Scientist: The target is the Immunity MXAN-0049 protein domain-containing protein from Microscilla marina, possibly just one domain of it, and the binder is a 63-residue minibinder.

Target: MTNMKQEYFVLNETFVDDEIYIKNDGMNETERETVVEGKIIQRPQDVYEFYYAKKTLKDFVTSEVTTHVVSEKFKAVLDKIGVSGVAFYPAKLMRTPRSKKSFDNYFMMVVESVSAFDYKNSTYTGIEEENYIGTVQKLEVNASKIEGKHIIRLEELLFPIIITQELKEALEQAQVTGTEYMPINNFHFPVY

Starting design: MSEAEILEEIIELFYRFLKSKGKDKKEAKKKAKKLLKEAADNKNFSPQYKRVIRRLYAFFENK

Structure prediction before any mutation:
Amino acid sequence: MTNMKQEYFVLNETFVDDEIYIKNDGMNETERETVVEGKIIQRPQDVYEFYYAKKTLKDFVTSEVTTHVVSEKFKAVLDKIGVSGVAFYPAKLMRTPRSKKSFDNYFMMVVESVSAFDYKNSTYTGIEEENYIGTVQKLEVNASKIEGKHIIRLEELLFPIIITQELKEALEQAQVTGTEYMPINNFHFPVY
Amino acid sequence: MSEAEILEEIIELFYRFLKSKGKDKKEAKKKAKKLLKEAADNKNFSPQYKRVIRRLYAFFENK
């Protein structure tokens, strides 16, 4: 074999009891759609406000679908590696709208989407010509389309964040909380 | 209809919402919210499906 195969993982938030997500991000509808599609917000707010329901706040948290909020510790891992294709927007996490207690060292993280879903080698339901994927039983990504990237989302399948083994190991070494890692070949959509 | 079939329909509406404008976008949103609420109230859905349902519902409920 002339090329080594990169092992990829789906990055997910730990699912602990009834913890759903942090609530009420300050994004408007256009910003929400931009973030969902893995695109850069052109005129971002100075700070995005979120509300958390739990006493313990992890390093990697989700709000609504595909909205991720990360600690400064998480961001520092990505910064040290020098990952591309990620934007960080200042975030403030509060217990209530009028609470004095807040965490100002968090960021809304947007992972840019790339067109790298491998229709030929993946097992899925849907219609390629309509850019629609309903379920996935075997996810394959086109490695040539993501060469040099450590973290991506897919334009064709917006839900999972896909990372390299190197990034996974760095996050584990830093002991970031709130993350789970699934080998990409164990991924099933829409339940993962 | 199985939970998987219902969730697949919701996901199709979600993509239609993102790709559409005007009345088609509003209709896709309305249909998706209805199915999401019904799925959230369905006691036979597994916790894993409800996790996805709740996250999608929150996306449509924020204004």

How does the binder sit?

Colleague: Every structure and outcome here is a computational prediction, with no assay behind it. The binder leans mainly on helices 1 and 3. Its Leu7 and Ile11 meet target Pro190, while its Phe14, Leu56 and Phe59 cover a nonpolar patch formed by target Val36, Val65 and Phe159. Binder Lys25, on helix 2, makes a salt bridge with target Glu33.

Scientist: What does Asn62Lys do, in the binder's C-terminal loop?

Colleague: Predicted affinity falls. Asn62 touches target Arg32 and hydrogen-bonds to target Glu64. Lysine keeps only the Arg32 contact, so it may suffer both from the lost bond and from placing like charges together.

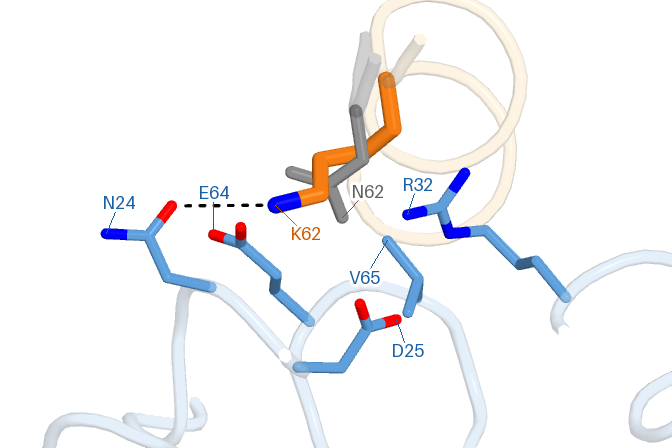
Asn62Lys near target Asp25, Arg32 and Glu64, with the old side chain gray, the new one orange and target residues blue. Only one of the repeated predictions is pictured each time, with dashes for its possible hydrogen bonds; the text follows the consensus of the predictions, so the two can differ.

Scientist: And Gln48Glu, in helix 3?

Colleague: It ranks worse. Both side chains rest against target Val191, where a charge may be less welcome than a neutral amide. Elsewhere, binder Phe14 loses target Val65, and binder Arg51 loses its bond to the backbone of target Glu13.

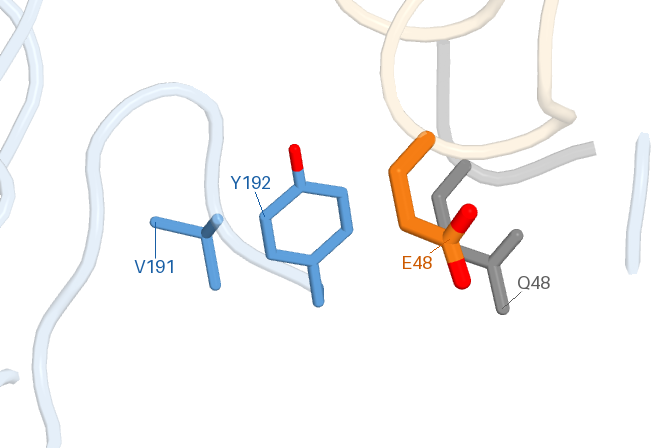
Gln48Glu beside target Val191 and Tyr192.

Scientist: What about Glu12Pro, in helix 1?

Colleague: That variant is a far poorer predicted binder. Glu12 lies against target Tyr132, but with proline the model cannot place the binder reliably. Proline lacks a backbone amide hydrogen and probably disrupts the helix.

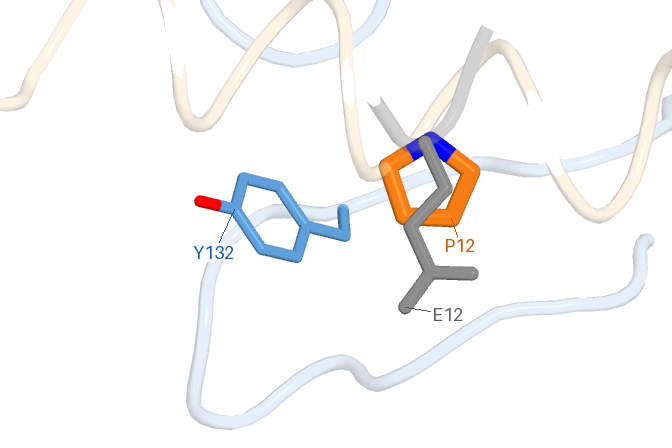
Glu12Pro beside target Tyr132.

Scientist: How does Phe59Leu fare, in helix 3?

Colleague: Predicted affinity falls sharply. The phenylalanine spans target Arg32, Val36, Glu64 and Val65, and no trustworthy binding arrangement emerges with leucine. Being nonpolar seems insufficient here without the ring's broad surface.

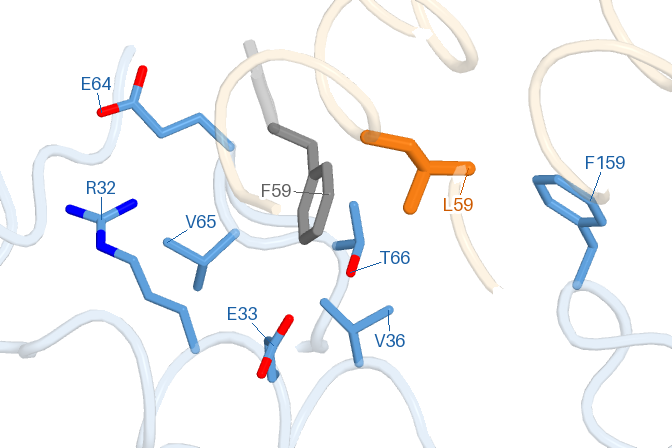
Phe59Leu among target Arg32, Val36, Glu64 and Val65.

Scientist: And Arg51Leu, on the same helix?

Colleague: By the model, it is less likely to bind. Arg51 hydrogen-bonds to target Asn12 and the backbone of target Glu13 while lying against target Phe15. Leucine keeps the Phe15 contact but cannot make those bonds, which likely explains the drop.

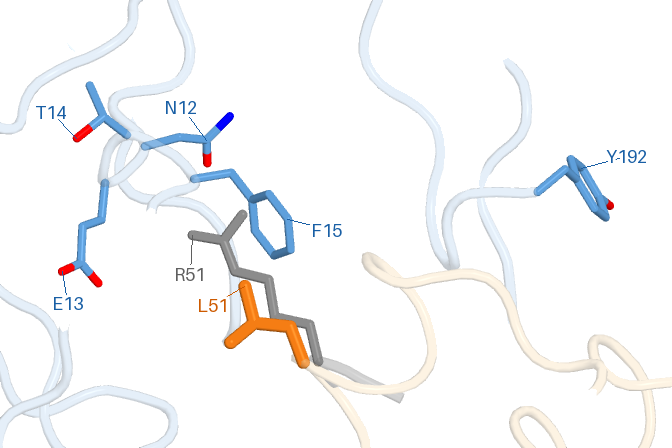
Arg51Leu near target Asn12, Glu13 and Phe15.

Scientist: What happens with Lys19Ala, in helix 1?

Colleague: The design ranks worse. Lysine reaches the backbone of target Glu130 and Asn131 and donates hydrogen bonds there. Alanine, short and nonpolar, makes no lasting contact with the target.

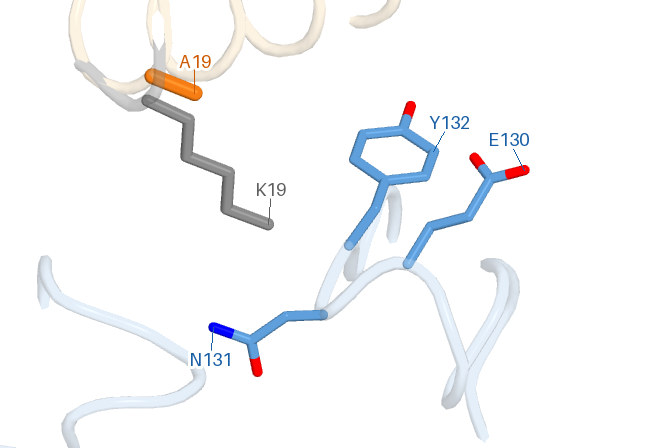
Lys19Ala near target Glu130, Asn131 and Tyr132.

Scientist: What about Asn62Thr?

Colleague: Predicted affinity is essentially unchanged, so Asn62 stays. Threonine preserves the hydrogen bond to target Glu64 and turns the contact with target Arg32 into a hydrogen bond. Set beside the lysine result, this suggests that a small, neutral polar group suits the spot.

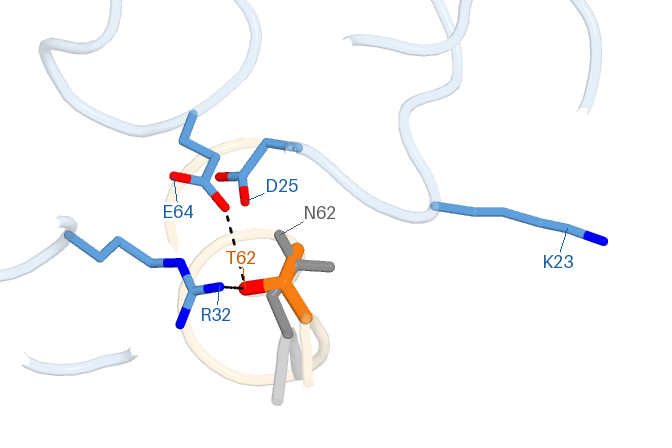
Asn62Thr near target Arg32 and Glu64.

Scientist: And Lys19Glu?

Colleague: It is much less likely to bind, by the model. Glutamate cannot donate lysine's hydrogen bonds to the backbone of target Glu130 and Asn131, and the binder's position becomes uncertain. Repulsion from Glu130 could explain why this costs more than alanine.

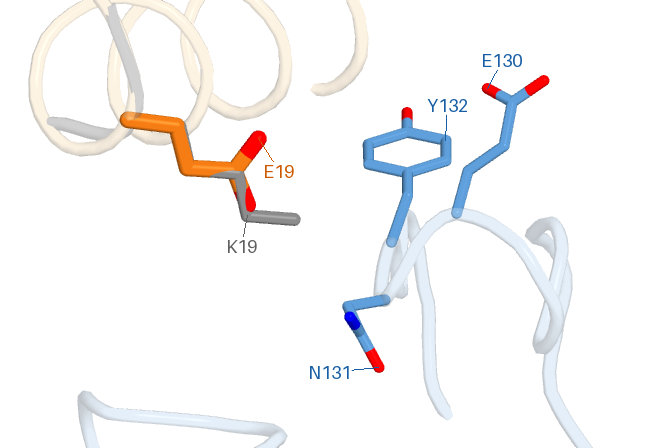
Lys19Glu, with the variant laid onto the earlier design's pose, near target Glu130, Asn131 and Tyr132.

Scientist: What does Tyr15His do, in helix 1?

Colleague: Predicted affinity rises, making this the best design so far. Tyrosine touches target Leu158 and hydrogen-bonds to its backbone, whereas histidine sits against target Tyr132. The smaller ring may fit more comfortably, though the contacts alone don't show why the exchange pays.

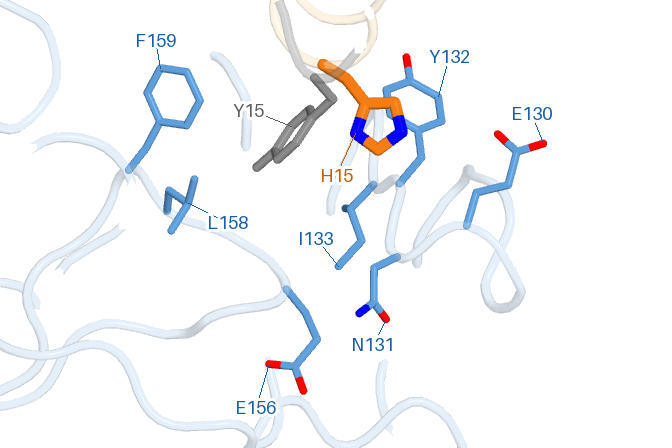
Tyr15His near target Glu130, Tyr132 and Leu158.

Scientist: With His15 in place, how does Glu12Leu compare?

Colleague: It ranks about level and is not carried forward. Leucine lies against target Tyr132 just as glutamate does. The charge therefore seems dispensable, which fits the idea that proline's problem is the helix backbone.

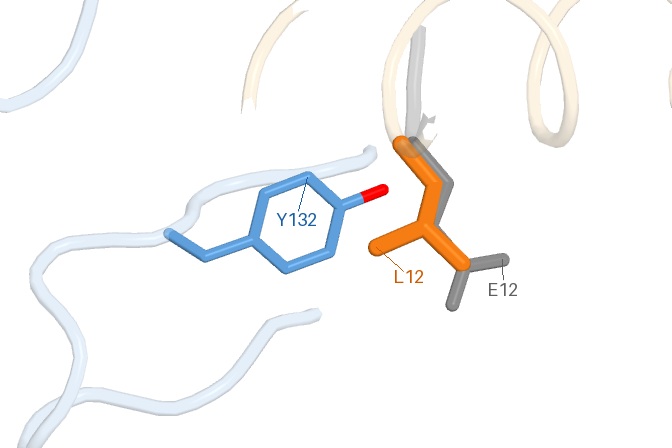
Glu12Leu beside target Tyr132.

Scientist: And Glu61Trp, at the end of helix 3?

Colleague: There is no real change in predicted affinity, and Glu61 stays. Neither side chain touches the target consistently. Contacts shift elsewhere, but the large ring finds no surface of its own to cover.

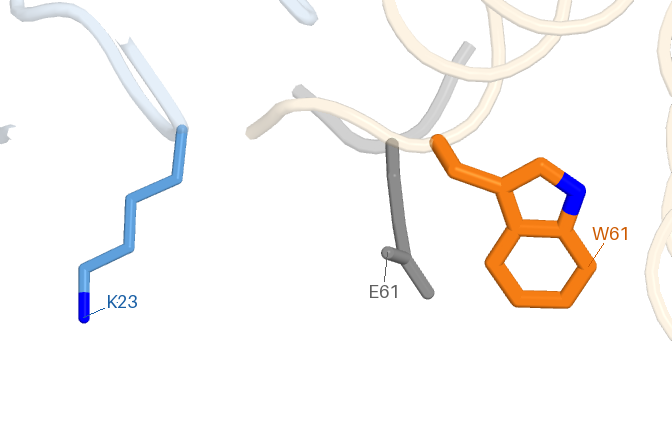
Glu61Trp with target Lys23.

Scientist: What about Arg51Tyr?

Colleague: That is a poorer predicted binder than the best design so far. Tyrosine still meets target Phe15, and it hydrogen-bonds to target Glu13 in place of arginine's bond to that residue's backbone. A neutral, rigid ring may be a weak substitute for a flexible, positive side chain beside an acidic residue.

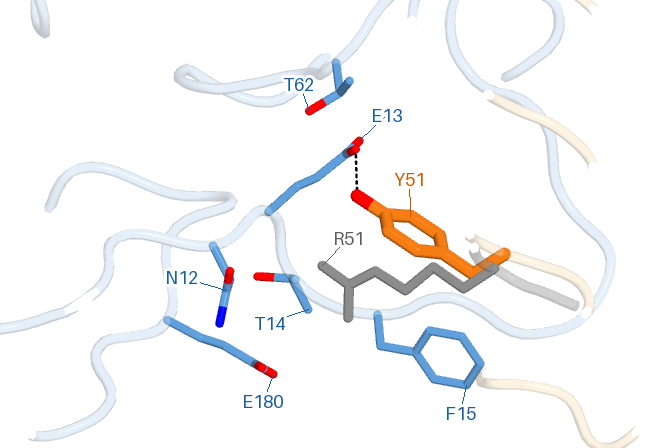
Arg51Tyr near target Asn12, Glu13, Phe15 and Glu180.

Scientist: How does Leu7Val fare, early in helix 1?

Colleague: It ranks better and joins His15 in the best design so far. Valine keeps leucine's contact with target Pro190. Binder Tyr49 now also reaches Pro190, and binder Leu18 and Lys50 pick up target Glu37 and Phe15, respectively, although some other contacts fade. The shorter side chain may let the binder settle differently.

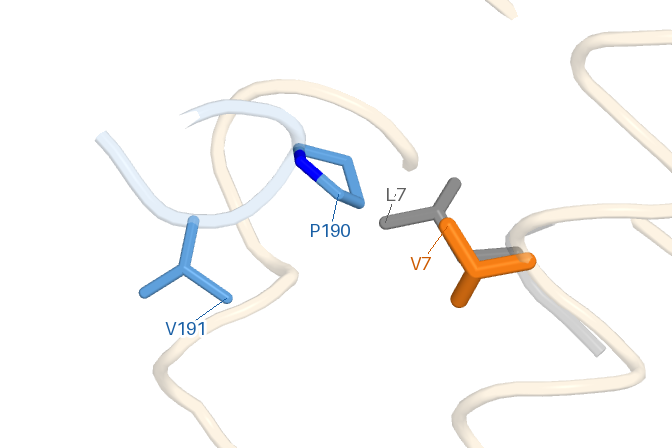
Leu7Val beside target Pro190 and Val191.

Scientist: And Arg55Phe, in helix 3?

Colleague: The model finds it more likely to bind, so it becomes the best design so far, retaining Val7 and His15. Just before the substitution, Arg55 touches target Glu64 and Val65 and hydrogen-bonds to target Tyr192 and the backbone of target Phe159. Phenylalanine instead nestles against target Val36, Leu158 and Phe159. Covering that nonpolar patch plausibly outweighs the lost bonds. Meanwhile, binder Arg54 gains a salt bridge to target Glu13 as binder Arg51 loses one.

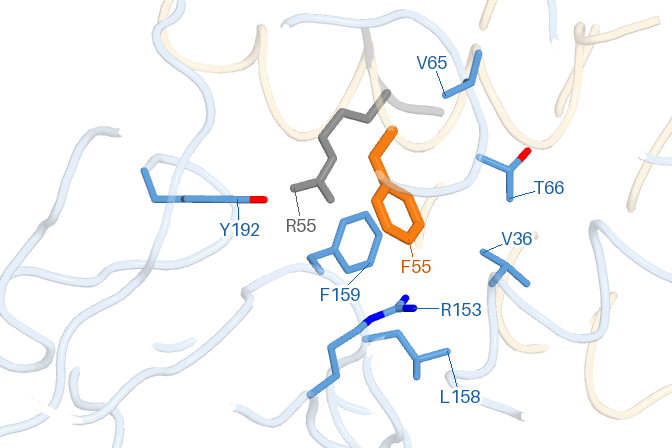
Arg55Phe among target Val36, Leu158, Phe159 and Tyr192.

Scientist: What does His15Trp do to that design?

Colleague: It ranks far worse. By now His15 both touches target Tyr132 and hydrogen-bonds to the backbone of target Glu130. Tryptophan keeps only the Tyr132 contact, and binder Arg51 loses its hold on target Asn12 and the Glu13 backbone. As histidine also outranks tyrosine, the site seems to prefer a compact ring.

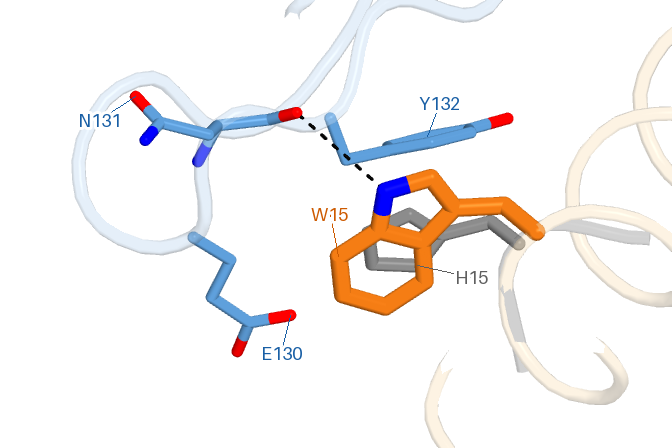
His15Trp near target Glu130, Asn131 and Tyr132.

Scientist: And Phe59Met?

Colleague: Predicted affinity falls. Phe59 here meets target Glu33 and Val36, while methionine reaches only Val36. Binder Phe14 also loses target Val36, Leu158 and Phe159. Together with the leucine result, this suggests that the ring at 59 supports the surrounding nonpolar cluster.

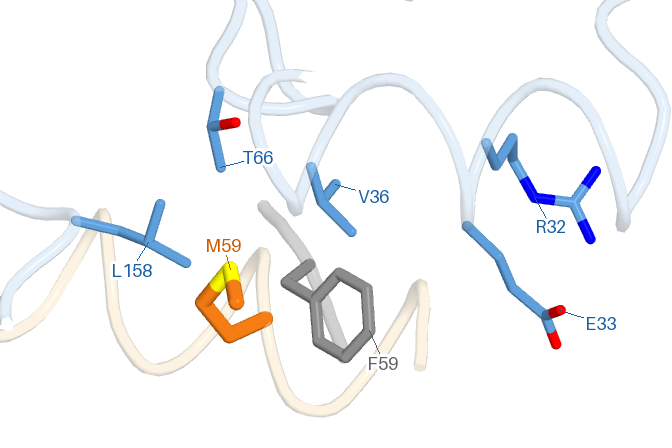
Phe59Met near target Glu33, Val36 and Leu158.

Scientist: What about Arg51Phe?

Colleague: It makes a poorer predicted binder. In this design, Arg51 touches target Asn12, Phe15 and Tyr192, bonds to the backbone of target Glu13, and forms a salt bridge with target Glu180. Phenylalanine contacts target Phe159 and Tyr192 but gives up the polar interactions. Like leucine and tyrosine, it lacks the positive charge this site appears to favor.

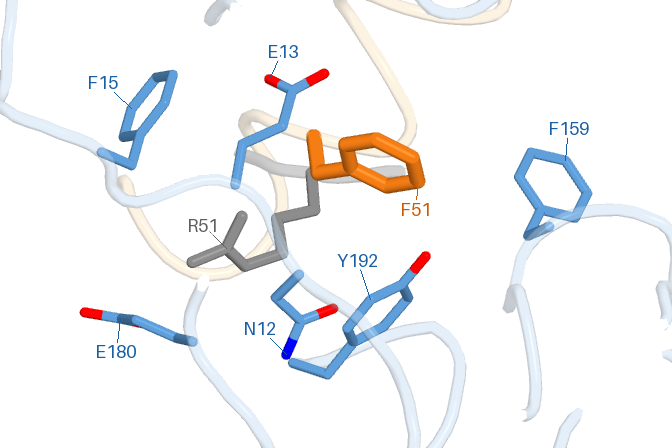
Arg51Phe among target Glu13, Phe159, Glu180 and Tyr192.

Scientist: Which design comes out best overall?

Colleague: The one carrying Leu7Val/Tyr15His/Arg55Phe. It ranks far better than the start, and its interface is predicted with confidence.

Final design: MSEAEIVEEIIELFHRFLKSKGKDKKEAKKKAKKLLKEAADNKNFSPQYKRVIRFLYAFFENK

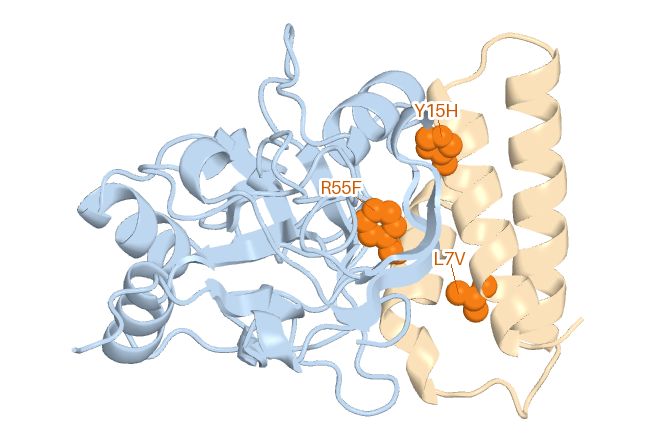
The whole final complex, with the target pale blue, the binder pale orange and the side chains that differ from the start as orange spheres.

Scientist: So what does this target want from a binder?

Colleague: The predictions favor a nonpolar center with polar partners around it. Binder Phe14, Phe55, Leu56 and Phe59 together cover target Val36, Leu158 and Phe159. Phenylalanine does better than arginine at 55, and better than leucine or methionine at 59. Binder Val7, Ile11, Tyr49 and Val52 gather around target Pro190, with valine preferred to leucine at 7.

Around that center, the model favors arginine at binder position 51, facing target Glu13 and Glu180, and compact histidine at 15, beside target Glu130 and Tyr132. Binder position 62 accepts asparagine or threonine, and 48 prefers glutamine to glutamate. Lysine is favored at 19 in the starting design, although it has no steady target contact in the final one.

The predictions argue against proline at binder position 12, larger rings at 15, alanine and especially glutamate at 19, uncharged replacements at 51, and lysine at 62. Extra nonpolar surface at 12 or 61 brings no predicted gain, so it seems best placed where it meets the target's central nonpolar patch.